# Side-chain choices in a minibinder for a helix-turn-helix transcriptional regulator

The target, a helix-turn-helix transcriptional regulator: MTEGPARNGNLLGSFIRAQRQMANLSLRELSALTEISNPYLSQIERGLSEPSARVLKSIAQALNLSAEALFAQAGLMPESPPRDDNSTETAIRTDSRLSESQKLALLAVYRSYVAAGDHRDNDGRAEP

The starting minibinder, 76 residues long: SAIIEREIPRLEQQIQNNQQQIQKHQKQLPAEEKKGPGSDDLIEGLKSMIKHLKRFNQKKRKILKAVQKEAKRLNQ

A model of the two together, with the target as the first chain:
Amino acid sequence: MTEGPARNGNLLGSFIRAQRQMANLSLRELSALTEISNPYLSQIERGLSEPSARVLKSIAQALNLSAEALFAQAGLMPESPPRDDNSTETAIRTDSRLSESQKLALLAVYRSYVAAGDHRDNDGRAEP
Amino acid sequence: SAIIEREIPRLEQQIQNNQQQIQKHQKQLPAEEKKGPGSDDLIEGLKSMIKHLKRFNQKKRKILKAVQKEAKRLNQ
């Protein structure tokens, strides 16, 4: 019997440290790139702190890693999340009038639109 | 139908990016295994990342195939 969840923080921290070192970045340099404090990054690398999705995304961007995969490594992507109110995806999945390829295509477009809105880009790049 | 066709290059780029990450981690794995004891957490982390990326690409390829099929049907 494996104690998988108990090692999640150590695996994540060791992986992040190794990727930082491969990029030839000090903790200070990574701190500057992510705007995360050096002590907090040190805690994350040692498995002493559980970083939020926002912090993990910043680290992934700075280290040129897949944020999606890093979230999964951190346990932030539950295998079967109870989506409290995503009734639209459920309605698409269960619609007997749609073929499987039609369901997959609709879900892909829907998720793309929702992710763009959920990812809110507040850069204010509208026409000045 | 033009909206569905825009998903094709987006999915292709995502699959390519993940494949490059898989290759990067796969190259790192043997070097870490040669270092001997003390790298077990890193080795396990690398294997886990590769597994996640492969799983994500499997799903994206399935979606890409479905999007291509529906785009073709809509061009009739």

The site is mostly helical and has three parts. One patch surrounds target Leu11, Phe15, Ala18 and Met22. A central stretch runs from target Asn64 past Ala69 and Ala72 to Met77, and another helical face spans target Ser101 to Tyr113. The binder covers them with two helices.

All structures here are computer models, and all binding outcomes are predictions rather than measurements. Each variant is made from the baseline, meaning the best design so far, and compared with it.

## Polar contacts and the central stretch

Glu70Val replaces a glutamate on binder helix 2 that hydrogen-bonds to target Ser101 and rests against Gln102 and Ala105. Predicted binding strength shrinks sharply, and the variant has no reliable modeled position on the target. Valine's side chain is shorter and cannot hydrogen-bond, so it probably suits this polar spot poorly.

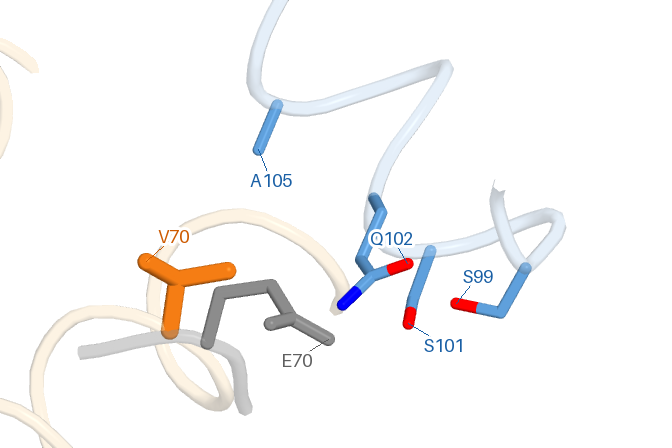
Glu70Val overlaid on the baseline pose, with the old side chain gray, the new one orange and target Ser101, Gln102 and Ala105 blue. The close-ups each come from a single predicted structure, whose polar contacts are dashed; the description keeps to bonds found in a majority of the models.

His52Ser shortens a helix 2 residue lying against target Ala72 and Gln73. Carrying it, the binder is predicted to bind worse than the baseline. Serine touches target Ala69 instead, while binder Met49 loses target Gln73 and binder Phe56 loses target Met77. The histidine ring seems to fill space in a way that also supports its neighbors.

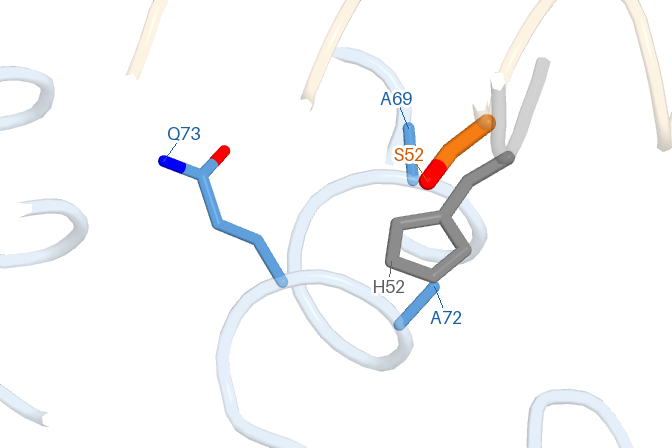
His52Ser beside target Ala69, Ala72 and Gln73.

Gln21Arg changes a helix 1 glutamine that hydrogen-bonds to the backbone of target Asn64 and contacts Leu65. The modeled interaction loses a great deal of strength against the baseline, and the binder's placement becomes uncertain. Arginine can also donate hydrogen bonds, but it may be too long to meet this loop at the same angle.

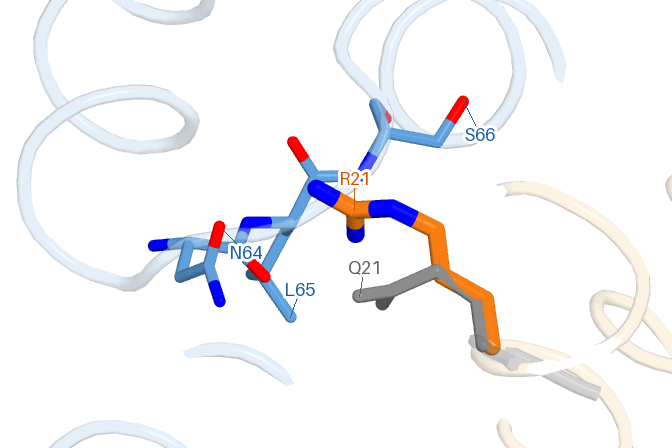
Gln21Arg overlaid on the baseline pose near target Asn64, Leu65 and Ser66.

His25Phe + His52Asp + Gln58Arg involves both helices. Binder His25 touches target Phe15, binder His52 touches target Ala72 and Gln73, and binder Gln58 has no lasting contact. The computed call is much weaker binding, with no dependable arrangement to inspect. Losing the His52 ring is a plausible cause, given the serine result, but the edits cannot be separated.

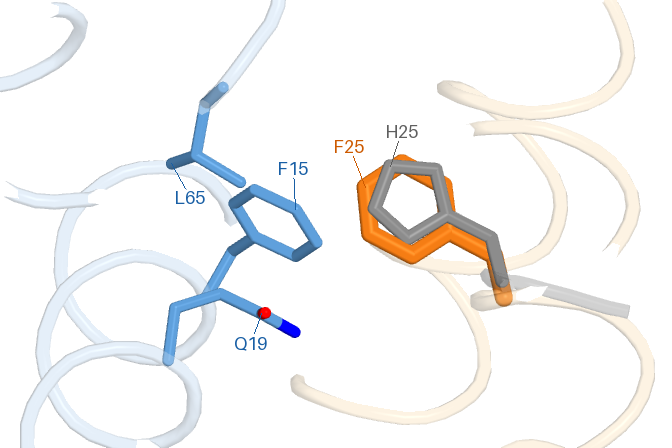
His25Phe beside target Phe15, Gln19 and Leu65.

Phe56Lys replaces the helix 2 ring that covers target Glu68, Ala69, Ala72 and Met77. It is worth a look because it severely impairs predicted binding despite placing a positive charge near a glutamate. No clear bound position emerges. Covering the nonpolar surface probably matters more than a possible salt bridge.

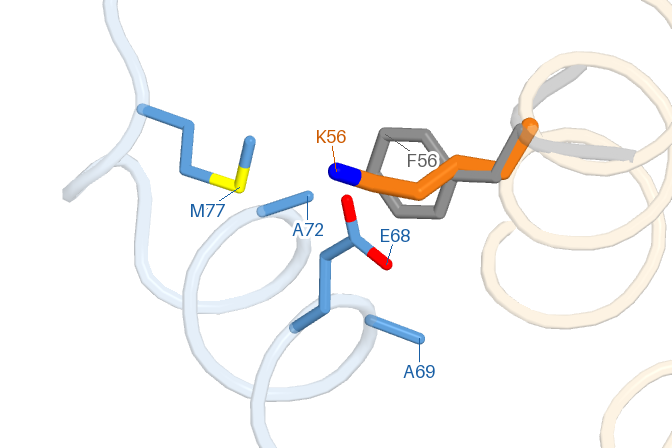
Phe56Lys overlaid on the baseline pose at target Glu68, Ala69, Ala72 and Met77.

## Along both binder helices

Leu42Phe + Glu44Leu + Val67Glu lies entirely on helix 2. Binder Leu42 contacts target Phe15 and Ala18, binder Glu44 forms a salt bridge with target Arg7 and touches Leu11, and binder Val67 meets target Ala105. The bottom line is far poorer predicted binding, with the placement unresolved. Removing the salt bridge or pressing a charge against alanine could each be costly.

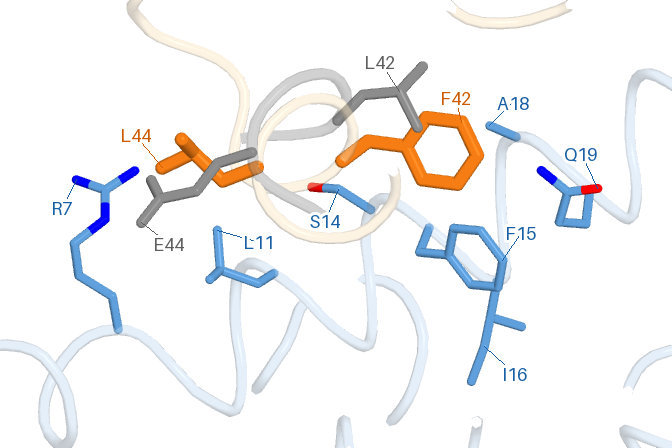
Leu42Phe and Glu44Leu overlaid on the baseline pose near target Arg7, Leu11, Phe15 and Ala18.

Arg10Lys swaps a helix 1 residue that only grazes target Ser112. Predicted binding strength persists, and lysine grazes the same serine. Keeping the charge at such a marginal contact apparently changes little, and the edit is not carried forward.

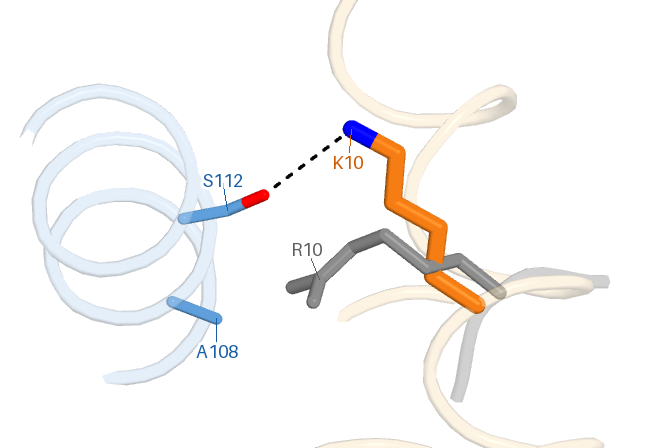
Arg10Lys beside target Ala108 and Ser112.

Phe56Val puts a small nonpolar side chain in place of the ring over target Glu68, Ala69, Ala72 and Met77. With it, the binder is expected to bind far worse than the baseline and cannot be placed reliably. Together with the lysine result, this suggests that the position needs breadth as well as hydrophobicity.

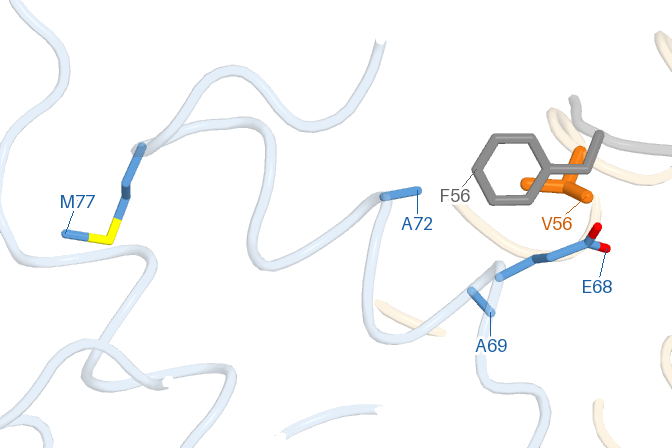
Phe56Val beside target Glu68, Ala69, Ala72 and Met77.

Arg10His + Met49Glu + Glu70Ala alters the light contact with target Ser112, the methionine nestled among target Phe15, Ala69, Leu70 and Gln73, and the hydrogen bond to target Ser101. The predicted interaction loses much of its strength, leaving no trustworthy contacts to read. A carboxylate in the methionine's largely nonpolar surroundings is a likely problem, though losing binder Glu70 may contribute.

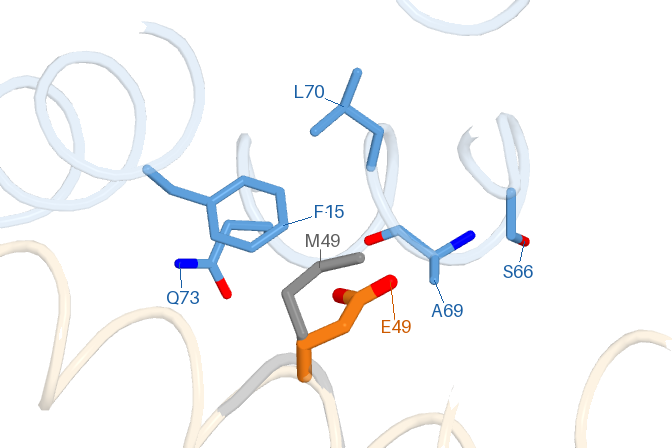
Met49Glu overlaid on the baseline pose among target Phe15, Ala69, Leu70 and Gln73.

Lys24Arg + Leu42Val + Phe56Arg changes a helix 1 lysine that skims target Gln19 and Leu63 through Leu65, the leucine on target Phe15 and Ala18, and the ring over the central alanines. The prediction is greatly weakened binding with no settled geometry. Losing binder Phe56 could account for that, so little can be concluded about the other edits.

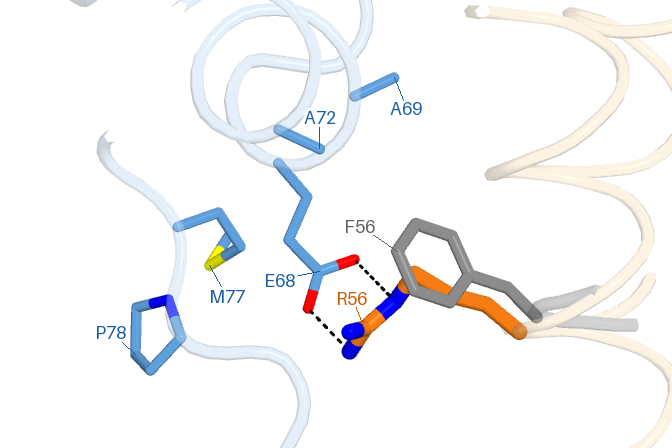
Phe56Arg beside target Glu68, Ala69, Ala72 and Met77.

## The target's Phe15 patch and the interface rim

Leu42Phe, on its own, enlarges the helix 2 residue that meets target Phe15 and Ala18. It deserves attention because it improves predicted binding, and it becomes the baseline.

The ring keeps both contacts and reaches target Gln19 and Met22, while binder Lys24 gains a hydrogen bond to the backbone of target Asn64. These gains presumably outweigh binder His25 losing target Phe15 and binder Phe56 losing target Ala72 and Met77. The result also points to Glu44Leu, Val67Glu or both as the trouble in the earlier combination.

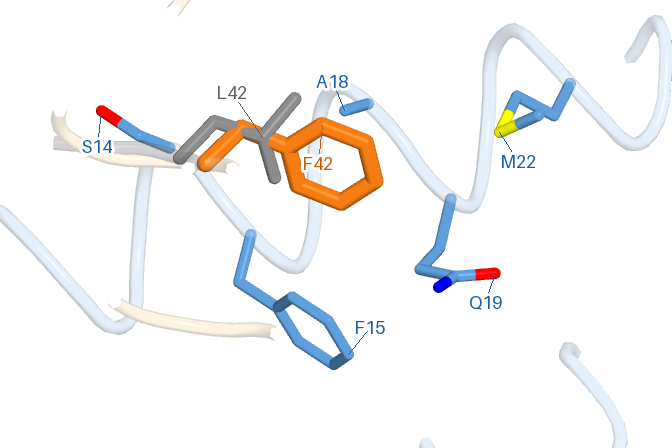
Leu42Phe beside target Phe15, Ala18, Gln19 and Met22.

Arg6Gln + Asp41Tyr + Val67Phe changes a helix 1 arginine with no stable contact and the helix 2 residues touching target Leu11 and Ala105, respectively. The upshot is much poorer computed binding, without a convincing bound arrangement. Either new ring might crowd a spot that fits a smaller residue, but neither is tested alone.

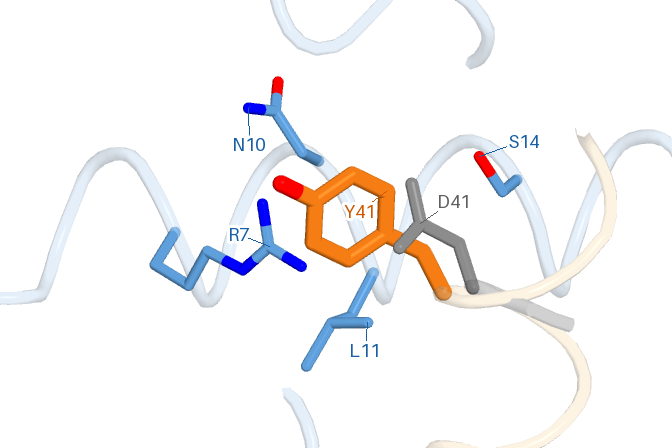
Asp41Tyr overlaid on the baseline pose near target Arg7, Asn10, Leu11 and Ser14.

Glu7Arg + Ala66Ile + Lys69Leu faces the target's Ser101 to Tyr113 stretch. Binder Glu7 touches target Val109 and hydrogen-bonds to Ser112, binder Ala66 sits against target Ser101 and Leu104, and binder Lys69 brushes target Ser101. Modeled binding strength drops steeply, and the binder's position is uncertain. Charge reversal at the hydrogen bond and extra bulk at the alanine are both reasonable suspects.

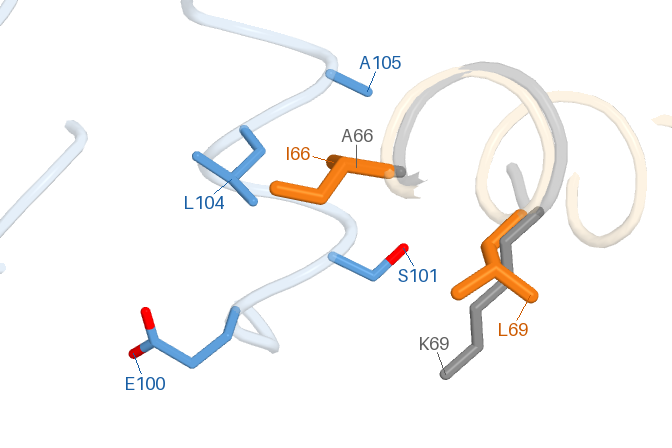
Ala66Ile and Lys69Leu overlaid on the baseline pose near target Glu100, Ser101, Leu104 and Ala105.

Lys60Tyr replaces a helix 2 lysine that has no consistent partner on the target. Carrying it, the binder is predicted to bind worse than the baseline. Tyrosine leans on target Glu68 and hydrogen-bonds to it, and binder Phe56 regains target Ala72, but binder Glu70 loses its hydrogen bond to target Ser101. The local gain may come at the expense of fit farther along the helix.

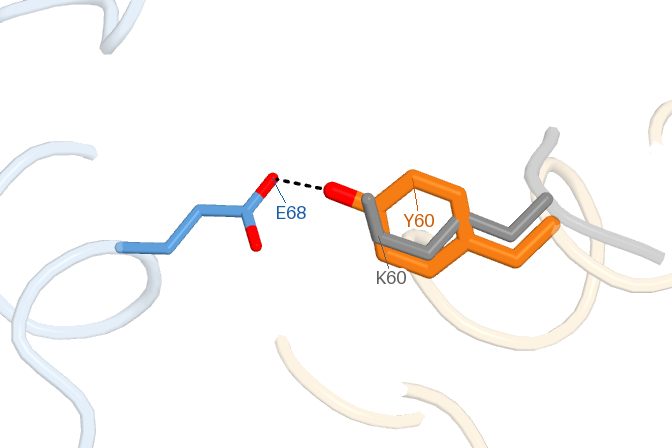
Lys60Tyr beside target Glu68.

Leu46Ile moves the branch point of a helix 2 side chain resting on target Phe15. The modeled interaction keeps about the strength of the baseline, so the edit is set aside. Isoleucine holds that contact, binder His52 picks up target Gln73, and binder Arg55 reaches target Glu79. The added contacts bring no evident benefit in this background.

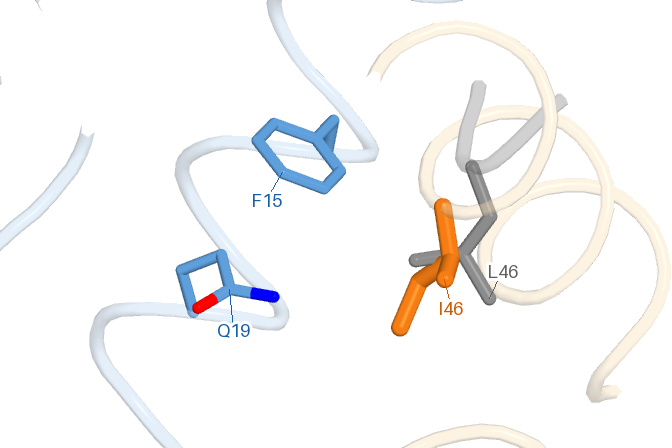
Leu46Ile beside target Phe15 and Gln19.

Arg73Asn shortens a residue near the end of helix 2 that just reaches target Gln102. The computed call is essentially unchanged binding, and the baseline stays. Asparagine makes no lasting contact, which suggests that the arginine's light touch contributes little.

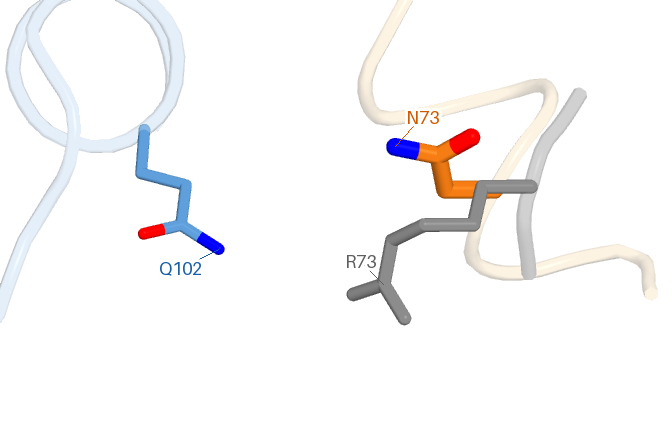
Arg73Asn beside target Gln102.

Arg6Gln + Arg10Lys + Phe42Lys spans both helices. In this baseline, binder Arg6 has no regular partner, binder Arg10 hydrogen-bonds to target Ser112, and binder Phe42 covers target Phe15, Ala18, Gln19 and Met22. The variant is instructive because it impairs predicted binding.

Binder Lys10 keeps the hydrogen bond, while binder Lys42 touches target Ser14 and Ala18 and hydrogen-bonds to target Gln21. Binder Lys24 moves its hydrogen bond from target Asn64 to Gln19, and binder His25 and His52 regain target Phe15 and Gln73, respectively. Reduced nonpolar cover around target Met22 may explain the decline, although Phe42Lys is not isolated.

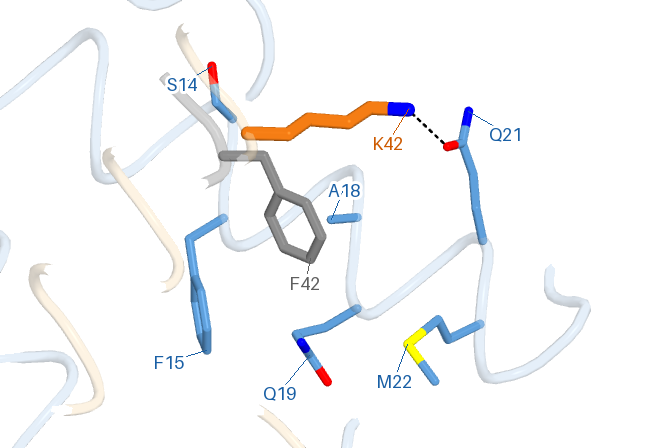
Phe42Lys beside target Ser14, Phe15, Ala18, Gln21 and Met22.

Glu32Leu + Phe42Val + Lys60Tyr changes a helix 1 glutamate that skims target Met22, the ring spanning the target's Phe15 patch, and the lysine with no consistent partner. The bottom line is improved predicted binding, and all three edits enter the baseline.

Binder Leu32 now sits against target Met22, binder Val42 meets target Ser14 and Ala18, and binder Tyr60 hydrogen-bonds to target Glu68. Target Gln73 gains a hydrogen bond from binder Ser48 and contact with binder His52, while binder Phe56 recovers target Ala72. Leucine may take over covering the methionine, allowing a smaller residue at binder position 42. Since Lys60Tyr alone is unfavorable and the others are not isolated, the credit belongs to the combination.

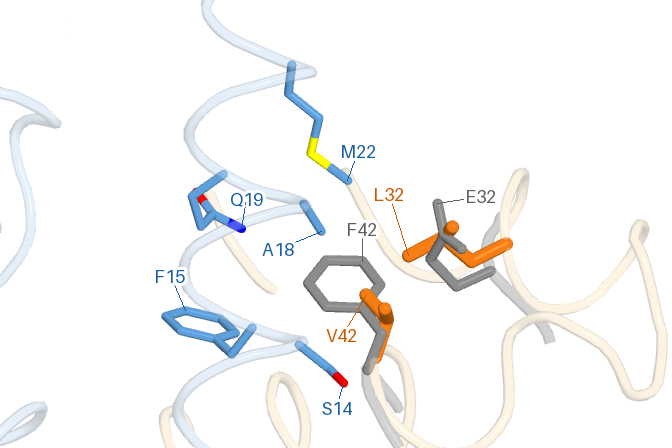
Phe42Val and Glu32Leu beside target Ser14, Phe15, Ala18 and Met22.

Leu46Ile, made on this new baseline, again reshapes the residue against target Phe15. Predicted binding strength grows, and the edit is kept. Isoleucine holds the same contact, the backbone of binder Gly45 gains a hydrogen bond to target Gln73, and binder Phe56 regains target Met77, although binder Lys62 loses target Leu104. Because the same swap is neutral earlier, its benefit probably reflects a shift in helix seating that depends on the surrounding residues.

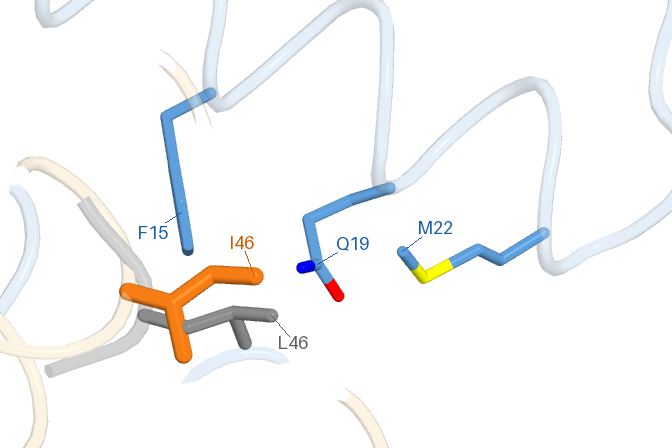
Leu46Ile beside target Phe15, Gln19 and Met22.

## The interface as a whole

The best design overall: SAIIEREIPRLEQQIQNNQQQIQKHQKQLPALEKKGPGSDDVIEGIKSMIKHLKRFNQKYRKILKAVQKEAKRLNQ

It carries Glu32Leu + Leu42Val + Leu46Ile + Lys60Tyr relative to the start. Its predicted binding is far better, and its interface is modeled with confidence.

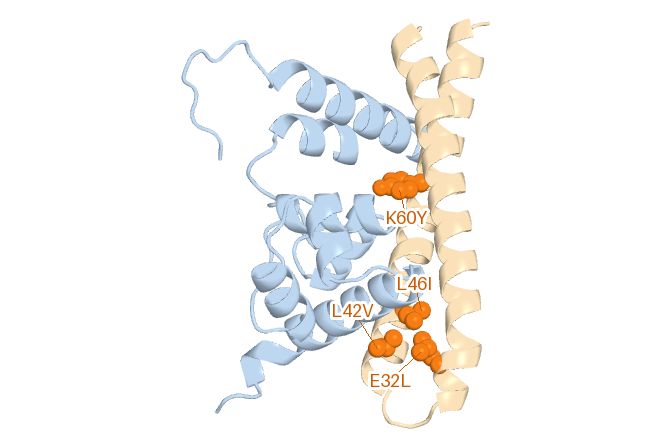
The final complex, with the target pale blue, the binder pale orange and side chains that differ from the start as orange spheres.

At the center, the predictions favor broad side chains over the target's alanines: binder Phe56 rather than lysine or valine, and His52 rather than serine. They also favor binder Gln21 for hydrogen bonding to the target's Asn64 loop, and binder Glu70 over valine, even though its hydrogen bond to target Ser101 is absent from the final model.

On the target's Phe15 patch, they favor nonpolar residues chosen as a set. Binder Phe42 helps alone, but the best predicted arrangement combines Leu32, Val42 and Ile46, with Tyr60 farther along reaching target Glu68. The lightly engaged binder positions 10 and 73 tolerate lysine and asparagine, respectively.

Combined edits give less certain guidance on what to avoid. They suggest keeping charge out of binder Met49 and Val67, preserving the acidic side chains of binder Glu7 and Glu44, and avoiding extra bulk at binder Asp41, Ala66 and Val67. Throughout, the predictions favor a good fit along the whole site over any one added contact.